The target was the polC-type DNA polymerase III of Lactococcus.

Target sequence: MTIDISFGPIDRKTITREKGNSLAKFTPDYSVVDIETTGLDTGYNDIIEIAALKVRNHEIVDEFSCLVKPADFECLDPFVTTLTKITTEMIETDGIPTKSAIQDFIYFVGTDTIVGHNVNFDLNFLYDDALNFLDFKFNNDFIDTLRISRRALPDLKHHRLKDLNQYFELDFGRLHRAMADCHVTKSVFDCCKNILGDDWSYTSPLNKSRINIDDLKSTVSEFDTDHIFYDSYIVMTGKLESFTRKEAFQIIVNLGGHPQNGITKDTNFLIVGDTDYSKNVKNGLTGKQKKAAEKQLAGQDIQILSESTFIEQL

Starting minibinder sequence: METKEERIARLRREMQRLLAELMAKYAKSASPDNDSDDEDAQQAEVDDAFRAFNRAWYALQRAKR

Predicted starting complex, target first:
Amino acid sequence: MTIDISFGPIDRKTITREKGNSLAKFTPDYSVVDIETTGLDTGYNDIIEIAALKVRNHEIVDEFSCLVKPADFECLDPFVTTLTKITTEMIETDGIPTKSAIQDFIYFVGTDTIVGHNVNFDLNFLYDDALNFLDFKFNNDFIDTLRISRRALPDLKHHRLKDLNQYFELDFGRLHRAMADCHVTKSVFDCCKNILGDDWSYTSPLNKSRINIDDLKSTVSEFDTDHIFYDSYIVMTGKLESFTRKEAFQIIVNLGGHPQNGITKDTNFLIVGDTDYSKNVKNGLTGKQKKAAEKQLAGQDIQILSESTFIEQL
Amino acid sequence: METKEERIARLRREMQRLLAELMAKYAKSASPDNDSDDEDAQQAEVDDAFRAFNRAWYALQRAKR
């Protein structure tokens, strides 16, 4: 029996989006998608631009672009304007209502496989708006050119879209914002196809330590700000006995915490599962435990907790 | 109880602190000399700093209304 230590009945199931399948292959028919937003958090921020390219038989055959005005929009964070070149005035002047933009986007892409760079970011925003405004589950299958490019260019240090733009010497400076990024993404996809081959595909080995954290959203609207995990940055390692990794991350998100895939200088807690000290871990420490210990010695306020201790704090 | 002016001043100080942190992390990640061994962790630091600044900036705008 599983104890539900969030704010609902006893049920440890995570709340995730019902998105399509992540594919690692090349296909001749797809739509490339890119968005701009008022910030990074789907629970707090909104879409302000959508761009898409429709591709058939490897060629661009149509394009879609719009600025979006969210219902309660007042102004943009100036860092967002710096990054996107989108201003408050542009949205007020040319932005269309979110519902209309999402309707037009869904119609444009149809059932196409979606191609994008770091594409879960875009899909999560689009999924949430399609569900909220249209009661429609946006569940197209998708291909992430970040994932593809890491396979095609394993020796390249960084695979951000700007890094790939520079590496492949692409020139789309005449285009605007999200549409420019759609064209860069299309070219990256084609270049990776030339490197890996048309018939390339990849079935991911089972990766028990990797969760798509951005697919998780809080199921609660209010947090206990006195909780030790509130506004804390938390990494987990090893196999947990009481929870799946996704369940544990959902619990953290519901407490107002910030799960992370790797240890950073801002990490506050490393949670260590009891079930998977592999014979290959020298001195009983995993790579993440060794990194956490190094940061503690360097003065970082990071605490290493057992799974049992983590549960006691909930 | 905090006055409106005290709340605005507090929020402005927090926003400014978070902006400085964001700019430092962003500049490091964007540097040609960036040699991070963990691209995901570095990006997570930038993203978290951005989320914090973004929320603080909108909170300040709301308080000024």
């Amino acid at each position: 029996m599983t104890i539900d230590i969030s704010f609902g009945p006893i049920d440890r199931k995570t709340i995730t989006r019902e998105k399509g399948n992540s594919l690692a292959k090349f296909t001749p028919d797809y739509s490339v998608v890119d968005i701009e937003t008022t910030g990074l958090d789907t629970g707090y921020n909104d879409i302000i631009e959508i761009a898409a390219l429709k591709v058939r038989n490897h060629e661009i055959v149509d394009e879609f672009s719009c600025l979006v005005k969210p219902a309660d929009f007042e102004c943009l964070d100036p860092f967002v304007t710096t990054l996107t070149k989108i201003t408050t005035e542009m949205i007020e002047t040319d932005g269309i209502p979110t519902k209309s933009a999402i309707q037009d986007f869904i119609y444009f892409v149809g059932t196409d496989t979606i191609v994008g760079h770091n594409v879960n970011f875009d899909l999560n925003f689009l999924y949430d708006d399609a569900l909220n405004f249209l009661d429609f589950k946006f569940n197209n299958d998708f291909i992430d050119t970040l994932r593809i490019s890491r396979r095609a260019l394993p020796d390249l240090k960084h695979h951000r879209l700007k890094d790939l733009n520079q590496y492949f010497e692409l020139d789309f400076g005449r285009l605007h914002r999200a549409m420019a990024d759609c064209h860069v993404t299309k070219s990256v996809f084609d270049c990776c196809k030339n490197i890996l081959g048309d018939d390339w595909s990849y079935t991911s080995p089972l990766n028990k330590s990797r969760i798509n954290i951005d697919d998780l959203k809080s199921t609660v609207s209010e947090f206990d700000t006195d909780h030790i995990f509130y506004d804390s940055y938390i990494v987990m390692t090893g196999k947990l006995e009481s929870f799946t990794r996704k369940e544990a991350f959902q619990i953290i998100v519901n407490l107002g915490g910030h799960p992370q895939n790797g240890i950073t200088k801002d990490t506050n807690f490393l949670i260590v599962g009891d079930t998977d000290y592999s014979k290959n871990v020298k001195n009983g420490l995993t790579g993440k435990q060794k990194k956490a210990a190094e940061k503690q010695l360097a003065g970082q306020d990071i605490q290493i907790l057992s799974e049992s201790t983590f549960i006691e704090q909930l | 109880m905090e006055t409106k002016e005290e709340r605005i001043a507090r929020l402005r100080r927090e926003m400014q602190r978070l902006l400085a942190e964001l700019m430092a992390k962003y500049a490091k990640s964007a540097s040609p000399d960036n040699d991070s061994d963990d691209e995901d962790a570095q990006q997570a630091e930038v993203d978290d700093a951005f989320r914090a600044f973004n929320r603080a900036w909108y909170a300040l705008q709301r308080a000024k209304r």

All structures and effects described here were predicted, and none rests on a binding measurement.

## Mutant E39N

E39, in helix 2 of the binder, formed a salt bridge with target R150, lay against H158 and hydrogen-bonded to the H159 backbone, close to the like charge of D163. Its replacement by asparagine was predicted to be severely deleterious, and the parent (the best design so far) was kept. The mutant could not be placed reliably on the target. Losing the charge and reach of glutamate probably outweighed any relief of repulsion from D163.

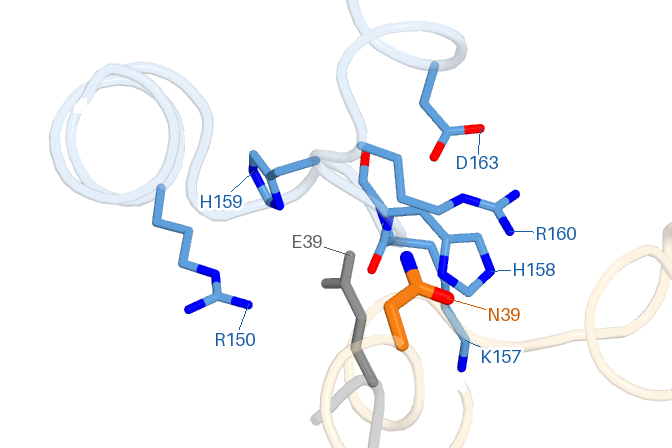
E39N on the parent's pose, with the old side chain in gray, the new one in orange and target residues, including R150, H158, H159 and D163, in blue. In every panel, a dashed line is a polar contact in that particular model; the text goes by what most predictions agree on, which may be fewer bonds.

## Mutant Y58Q

Binder Y58, further along helix 2, rested on target D77 and hydrogen-bonded to its backbone. With glutamine there, the modelled interface deteriorated sharply. No dependable binding mode emerged. Glutamine can also donate a hydrogen bond, so the loss suggested a need for the rigid ring, which offers a packing surface and holds the hydroxyl far from the helix.

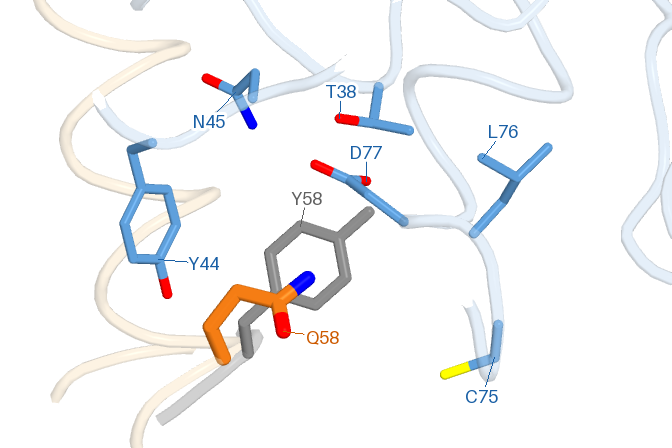
Y58Q overlaid on the parent's pose, near target Y44, N45 and D77.

## Mutant D40L

In helix 2, binder D40 made salt bridges with target R150 and R210. Leucine at this position brought a predicted loss. The mutant's placement was uncertain, but a nonpolar side chain would presumably leave these arginines without their compensating charge.

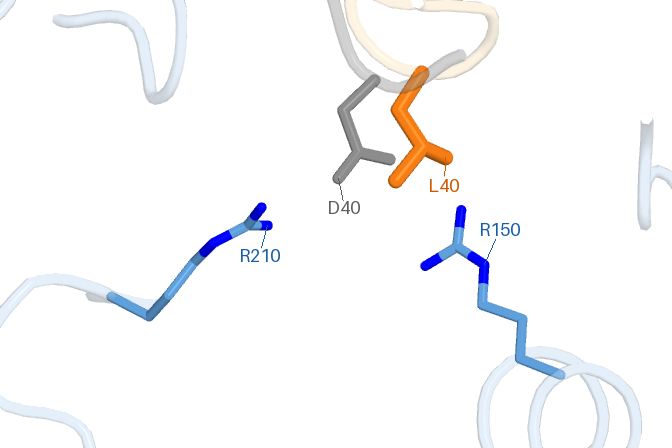
D40L on the parent's pose, beside target R150 and R210.

## Mutant R62I

Near the end of helix 2, binder R62 hydrogen-bonded to target Y44. By the model, the isoleucine mutant was far less likely to bind. Its contacts could not be assigned with confidence. The short, nonpolar side chain cannot make that bond, and its β-branching may also have suited the helix less well.

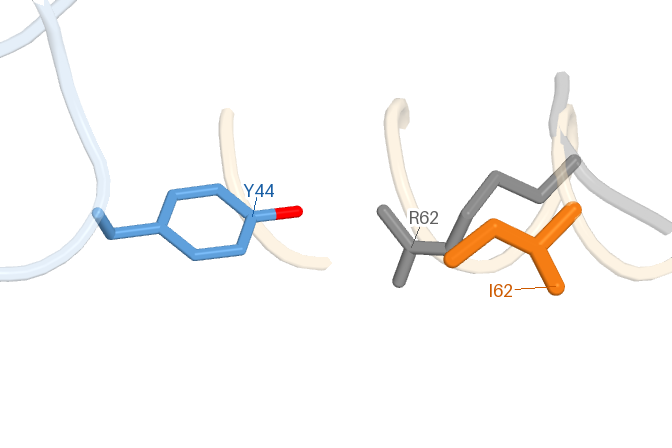
R62I and target Y44, drawn in the parent's pose.

## Mutant L22V

L22, in helix 1 of the binder, packed against target F79. Shortening it to valine was predicted to be highly damaging. The model did not settle on a complex. Valine is hydrophobic too, which suggested that the position needed enough length to reach the F79 ring, although its lower helix propensity may have contributed.

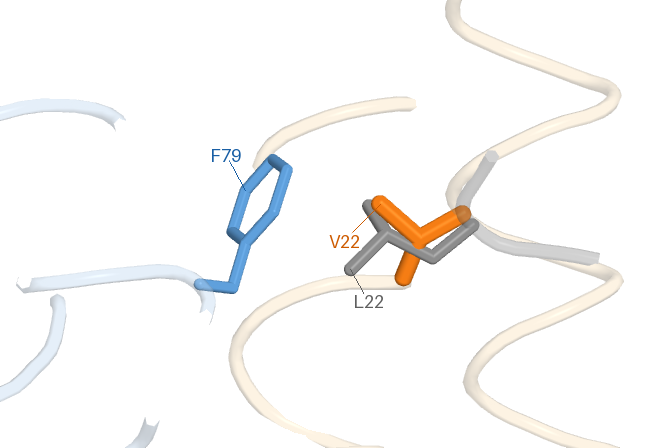
L22V superimposed on the parent's pose, next to target F79.

## Mutant M15E

Binder M15 lay in helix 1 and had no persistent contact with the target. Replacement by glutamate gave a large predicted gain, and this mutant became the parent. E15 made no lasting contact either, but the binder shifted, and the backbone of its N34 lost a hydrogen bond to target H158. The contacts did not explain the gain; an indirect effect on the binder's fold or overall charge was possible.

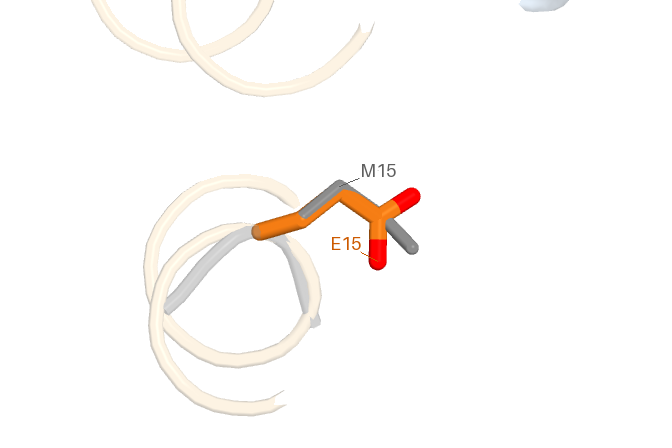
M15E, with the earlier binder laid onto the mutant's pose and no target residue near enough to be drawn.

## Mutant R51K

In the M15E parent, R51 of helix 2 lay against target L40 and D41 and formed a salt bridge with the latter. Lysine was predicted to be deleterious. K51 still touched L40 but no longer paired with D41. The backbone hydrogen bond to target K157 passed from binder S36 to N34, and binder Y58 gained a bond to the target T38 backbone. Positive charge alone seemed insufficient, perhaps because the longer arginine could cover L40 and reach D41 at once.

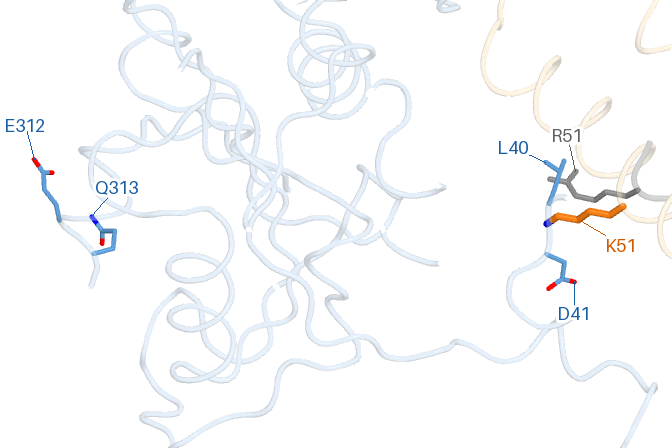
R51K with target L40, D41, E312 and Q313.

## Mutant R51L

The same binder arginine, with its packing on target L40 and D41 and its salt bridge, was replaced by leucine. The modelled interface deteriorated. L51 touched both residues but could not form the ion pair, and the binder moved, losing the bond from its S36 backbone to target K157. Together, the lysine and leucine mutants pointed to the D41 salt bridge as a likely reason to retain arginine.

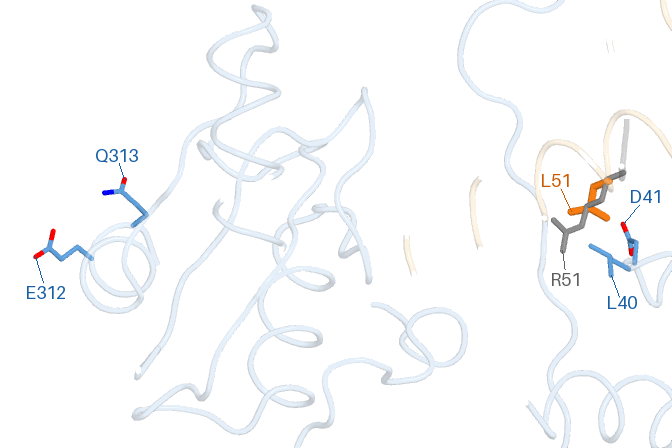
R51L, shown with target L40, D41, E312 and Q313.

## Mutant F50Y

Binder F50, in the middle of helix 2, sat among target L40, F79, V80 and L83. Adding a hydroxyl to give tyrosine made the design less likely to bind, by the model. Y50 contacted target G39, L40 and F79 and hydrogen-bonded to D77, but lost V80 and L83. Binder F53 gained contact with target P78, while binder Y58 exchanged its packing on D77 for a bond to the C75 backbone. The added polar interactions apparently did not compensate for a poorer fit in the hydrophobic patch.

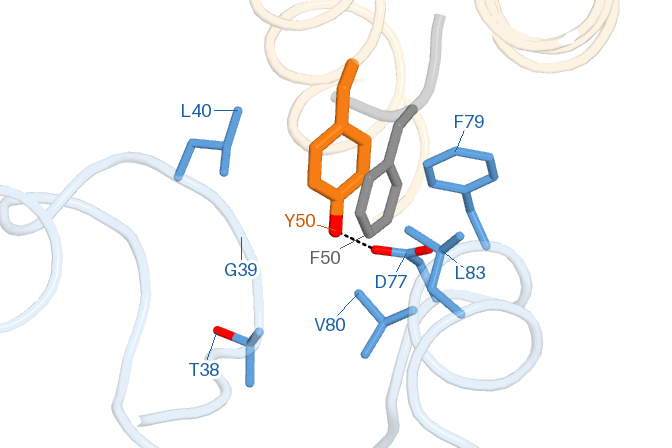
F50Y among target G39, L40, D77, F79, V80 and L83.

## Mutant Q43P

Q43, in helix 2 of the binder, only grazed target R160. The predicted loss with proline was large, and no reliable complex was obtained. Because proline lacks the amide hydrogen needed for helical hydrogen bonding, distortion of helix 2 was a likelier cause than removal of so marginal a contact.

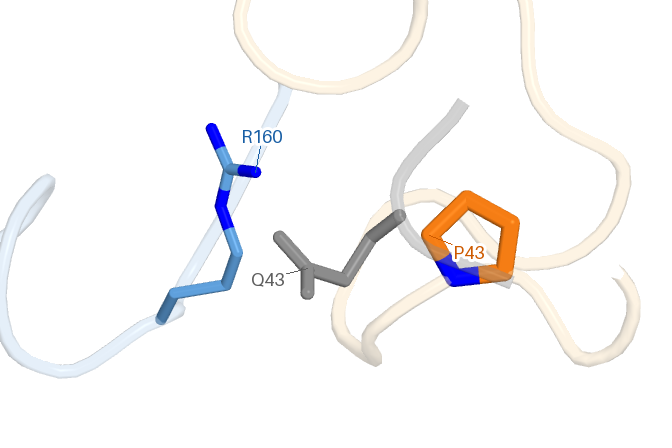
Q43P beside target R160.

## Mutant Y58I

In the M15E parent, Y58 packed against target Y44 and D77 and bonded to the D77 backbone. Isoleucine was predicted to be damaging. I58 merely brushed Y44, and binder R62 lost its hydrogen bond to that residue, although binder F50 gained contact with target G39. As with glutamine, the replacement probably could not reproduce tyrosine's combination of a flat ring and a distant hydroxyl.

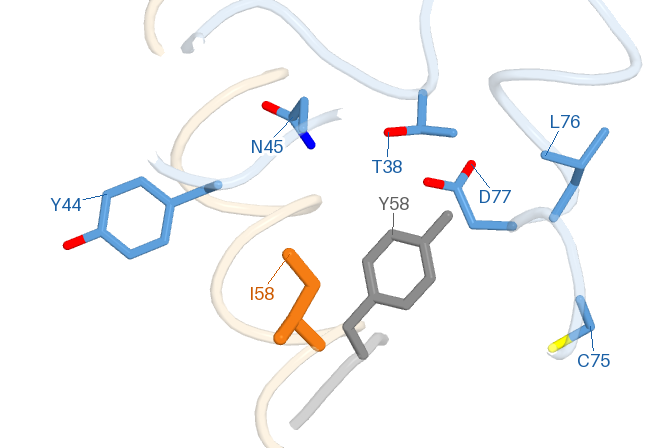
Y58I with neighbouring target residues, including Y44 and D77.

## Mutant W57K

W57, in helix 2 of the binder, covered target C75, L76, D77 and P78. Changing it to lysine was predicted to be strongly deleterious. The binding mode was left unresolved. Despite the nearby acidic D77, a flexible, charged chain was presumably a poor substitute for a broad ring on this loop and the start of the adjoining helix.

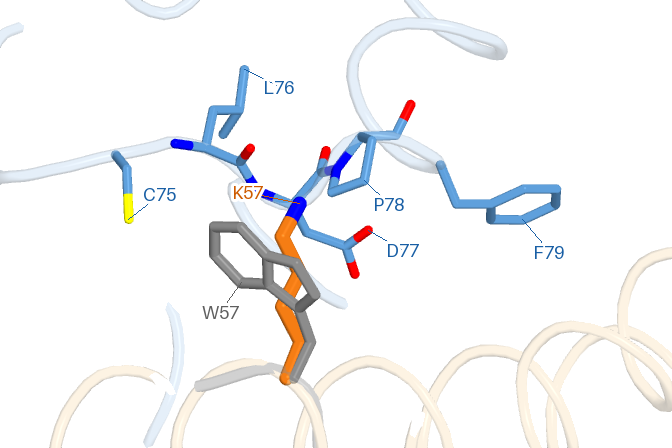
W57K placed on the parent's pose, along target C75 to F79.

## Mutant W57F

Binder W57, lying across target C75 to P78, was next replaced by phenylalanine. The modelled interface improved, and W57F was carried forward with M15E. F57 touched the same target residues in a shifted pose. Binder Y58 gained a hydrogen bond to the target T38 backbone, and the bond from the binder's S36 backbone to target K157 was lost. Taken with W57K, this suggested that the site favored an aromatic face, with the smaller ring perhaps seating more easily.

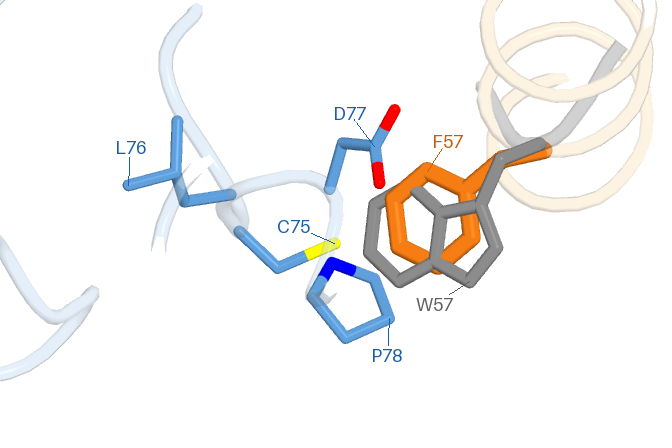
W57F against target C75, L76, D77 and P78.

## Mutant M23F/F50I/F53H

Binder M23 in helix 1 and F50 and F53 in helix 2 all contacted target F79; F50 also touched L40 and V80, and F53 touched D77 and P78. The combined replacement M23F/F50I/F53H produced a predicted loss and was not kept. F23 stayed on F79, I50 lost V80, and H53 traded its packing for a hydrogen bond to D77. The binder shifted and regained the bond from its S36 backbone to target K157. Thinner hydrophobic coverage was a plausible cause, although no single replacement could be blamed.

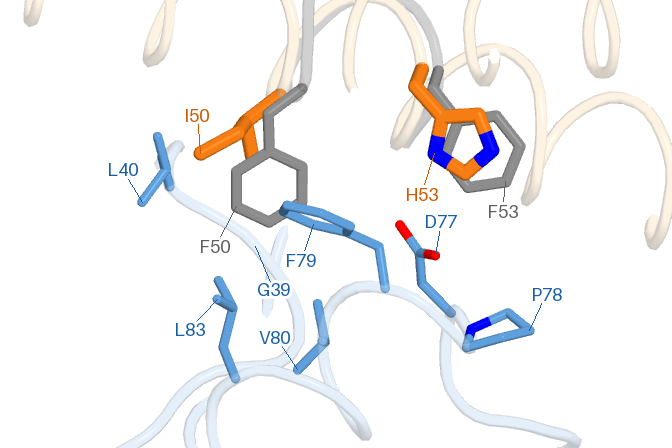
F50I and F53H with target L40, D77, P78, F79 and V80.

## Mutant E21I/F50I/Q61M

Binder E21 in helix 1 had no consistent target partner, whereas in helix 2, F50 touched target L40, F79 and V80, and Q61 touched C75. By the model, E21I/F50I/Q61M was much less likely to bind than the parent. No trustworthy contacts could be read. The recurrence of F50I fitted a need for phenylalanine there, but it was never tested alone, and the two added hydrophobic residues may also have mattered.

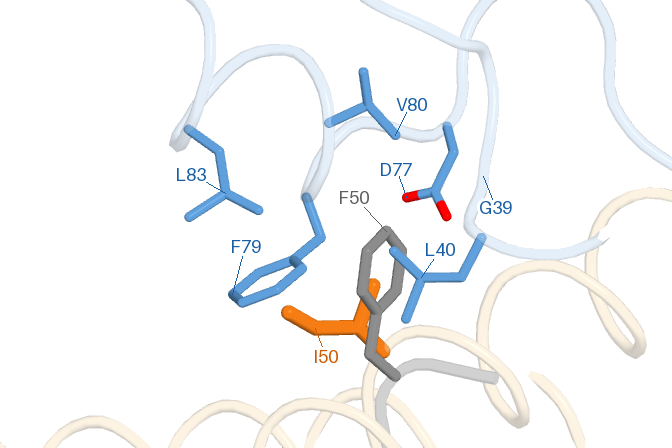
F50I on the parent's pose, near target L40, F79, V80 and L83.

## Mutant M23R/A52V/N54Q

Binder M23 rested on target F79. In helix 2, A52 made no sustained contact, while N54 hydrogen-bonded to target N45, D77 and the T38 backbone. M23R/A52V/N54Q was predicted to be beneficial, and all three replacements were retained. Q54 preserved those hydrogen bonds, R23 only skimmed target P78 and T82, and V52 had no regular partner. As the binder shifted, its F50 gained contact with target G39, its R55 lost a salt bridge with D41 and packing on Y44, and its Y58 lost the bond to the T38 backbone. The longer amide may have allowed a better seating, but the contacts gave no clear explanation and the individual effects were not separated.

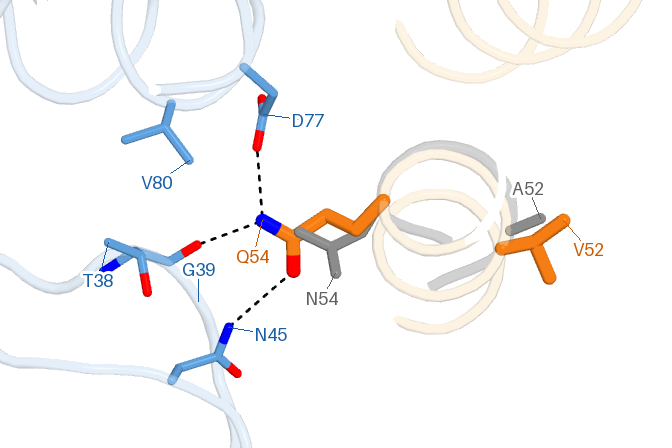
N54Q and A52V near target T38, N45 and D77, with the earlier binder laid onto the mutant's pose.

## Final design and target preferences

The best design overall was M15E/M23R/A52V/N54Q/W57F, which had a confidently modelled interface and was predicted to be far more likely to bind than the starting sequence.

Final sequence: METKEERIARLRREEQRLLAELRAKYAKSASPDNDSDDEDAQQAEVDDAFRVFQRAFYALQRAKR

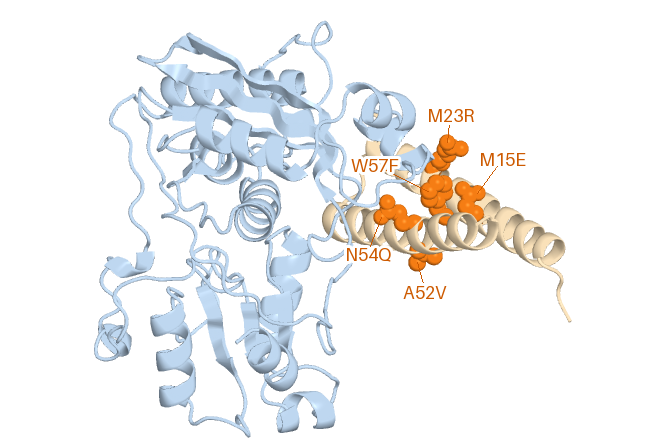
The whole final complex, with the target in pale blue, the binder in pale orange and side chains that differ from the start as orange spheres.

The predictions favored hydrophobic coverage of target F79 and its surroundings by binder L22, Y26, F50 and F53, with F50 also reaching target G39, L40 and V80. Position 57 called for an aromatic ring over target C75 to P78, preferably phenylalanine. Beside this patch, an amide at binder position 54 bonded to target T38, N45 and D77, and arginine was preferred at 51, where it lay on L40 and paired with D41. Binder E39, D47, Q61 and R65 completed the interface at target H158, L40, C75 and E74, respectively.

The predictions also favored keeping acidic residues at binder positions 39 and 40, tyrosine at 58 and arginine at 62, although these were tested in earlier parents and only E39 was among the final design's main contacts. Glutamate was preferred to methionine at 15, away from the interface. The changes to avoid, by the model, were a shorter side chain at 22, a hydroxyl on the ring at 50, lysine in place of the ring at 57, and proline at 43 within helix 2.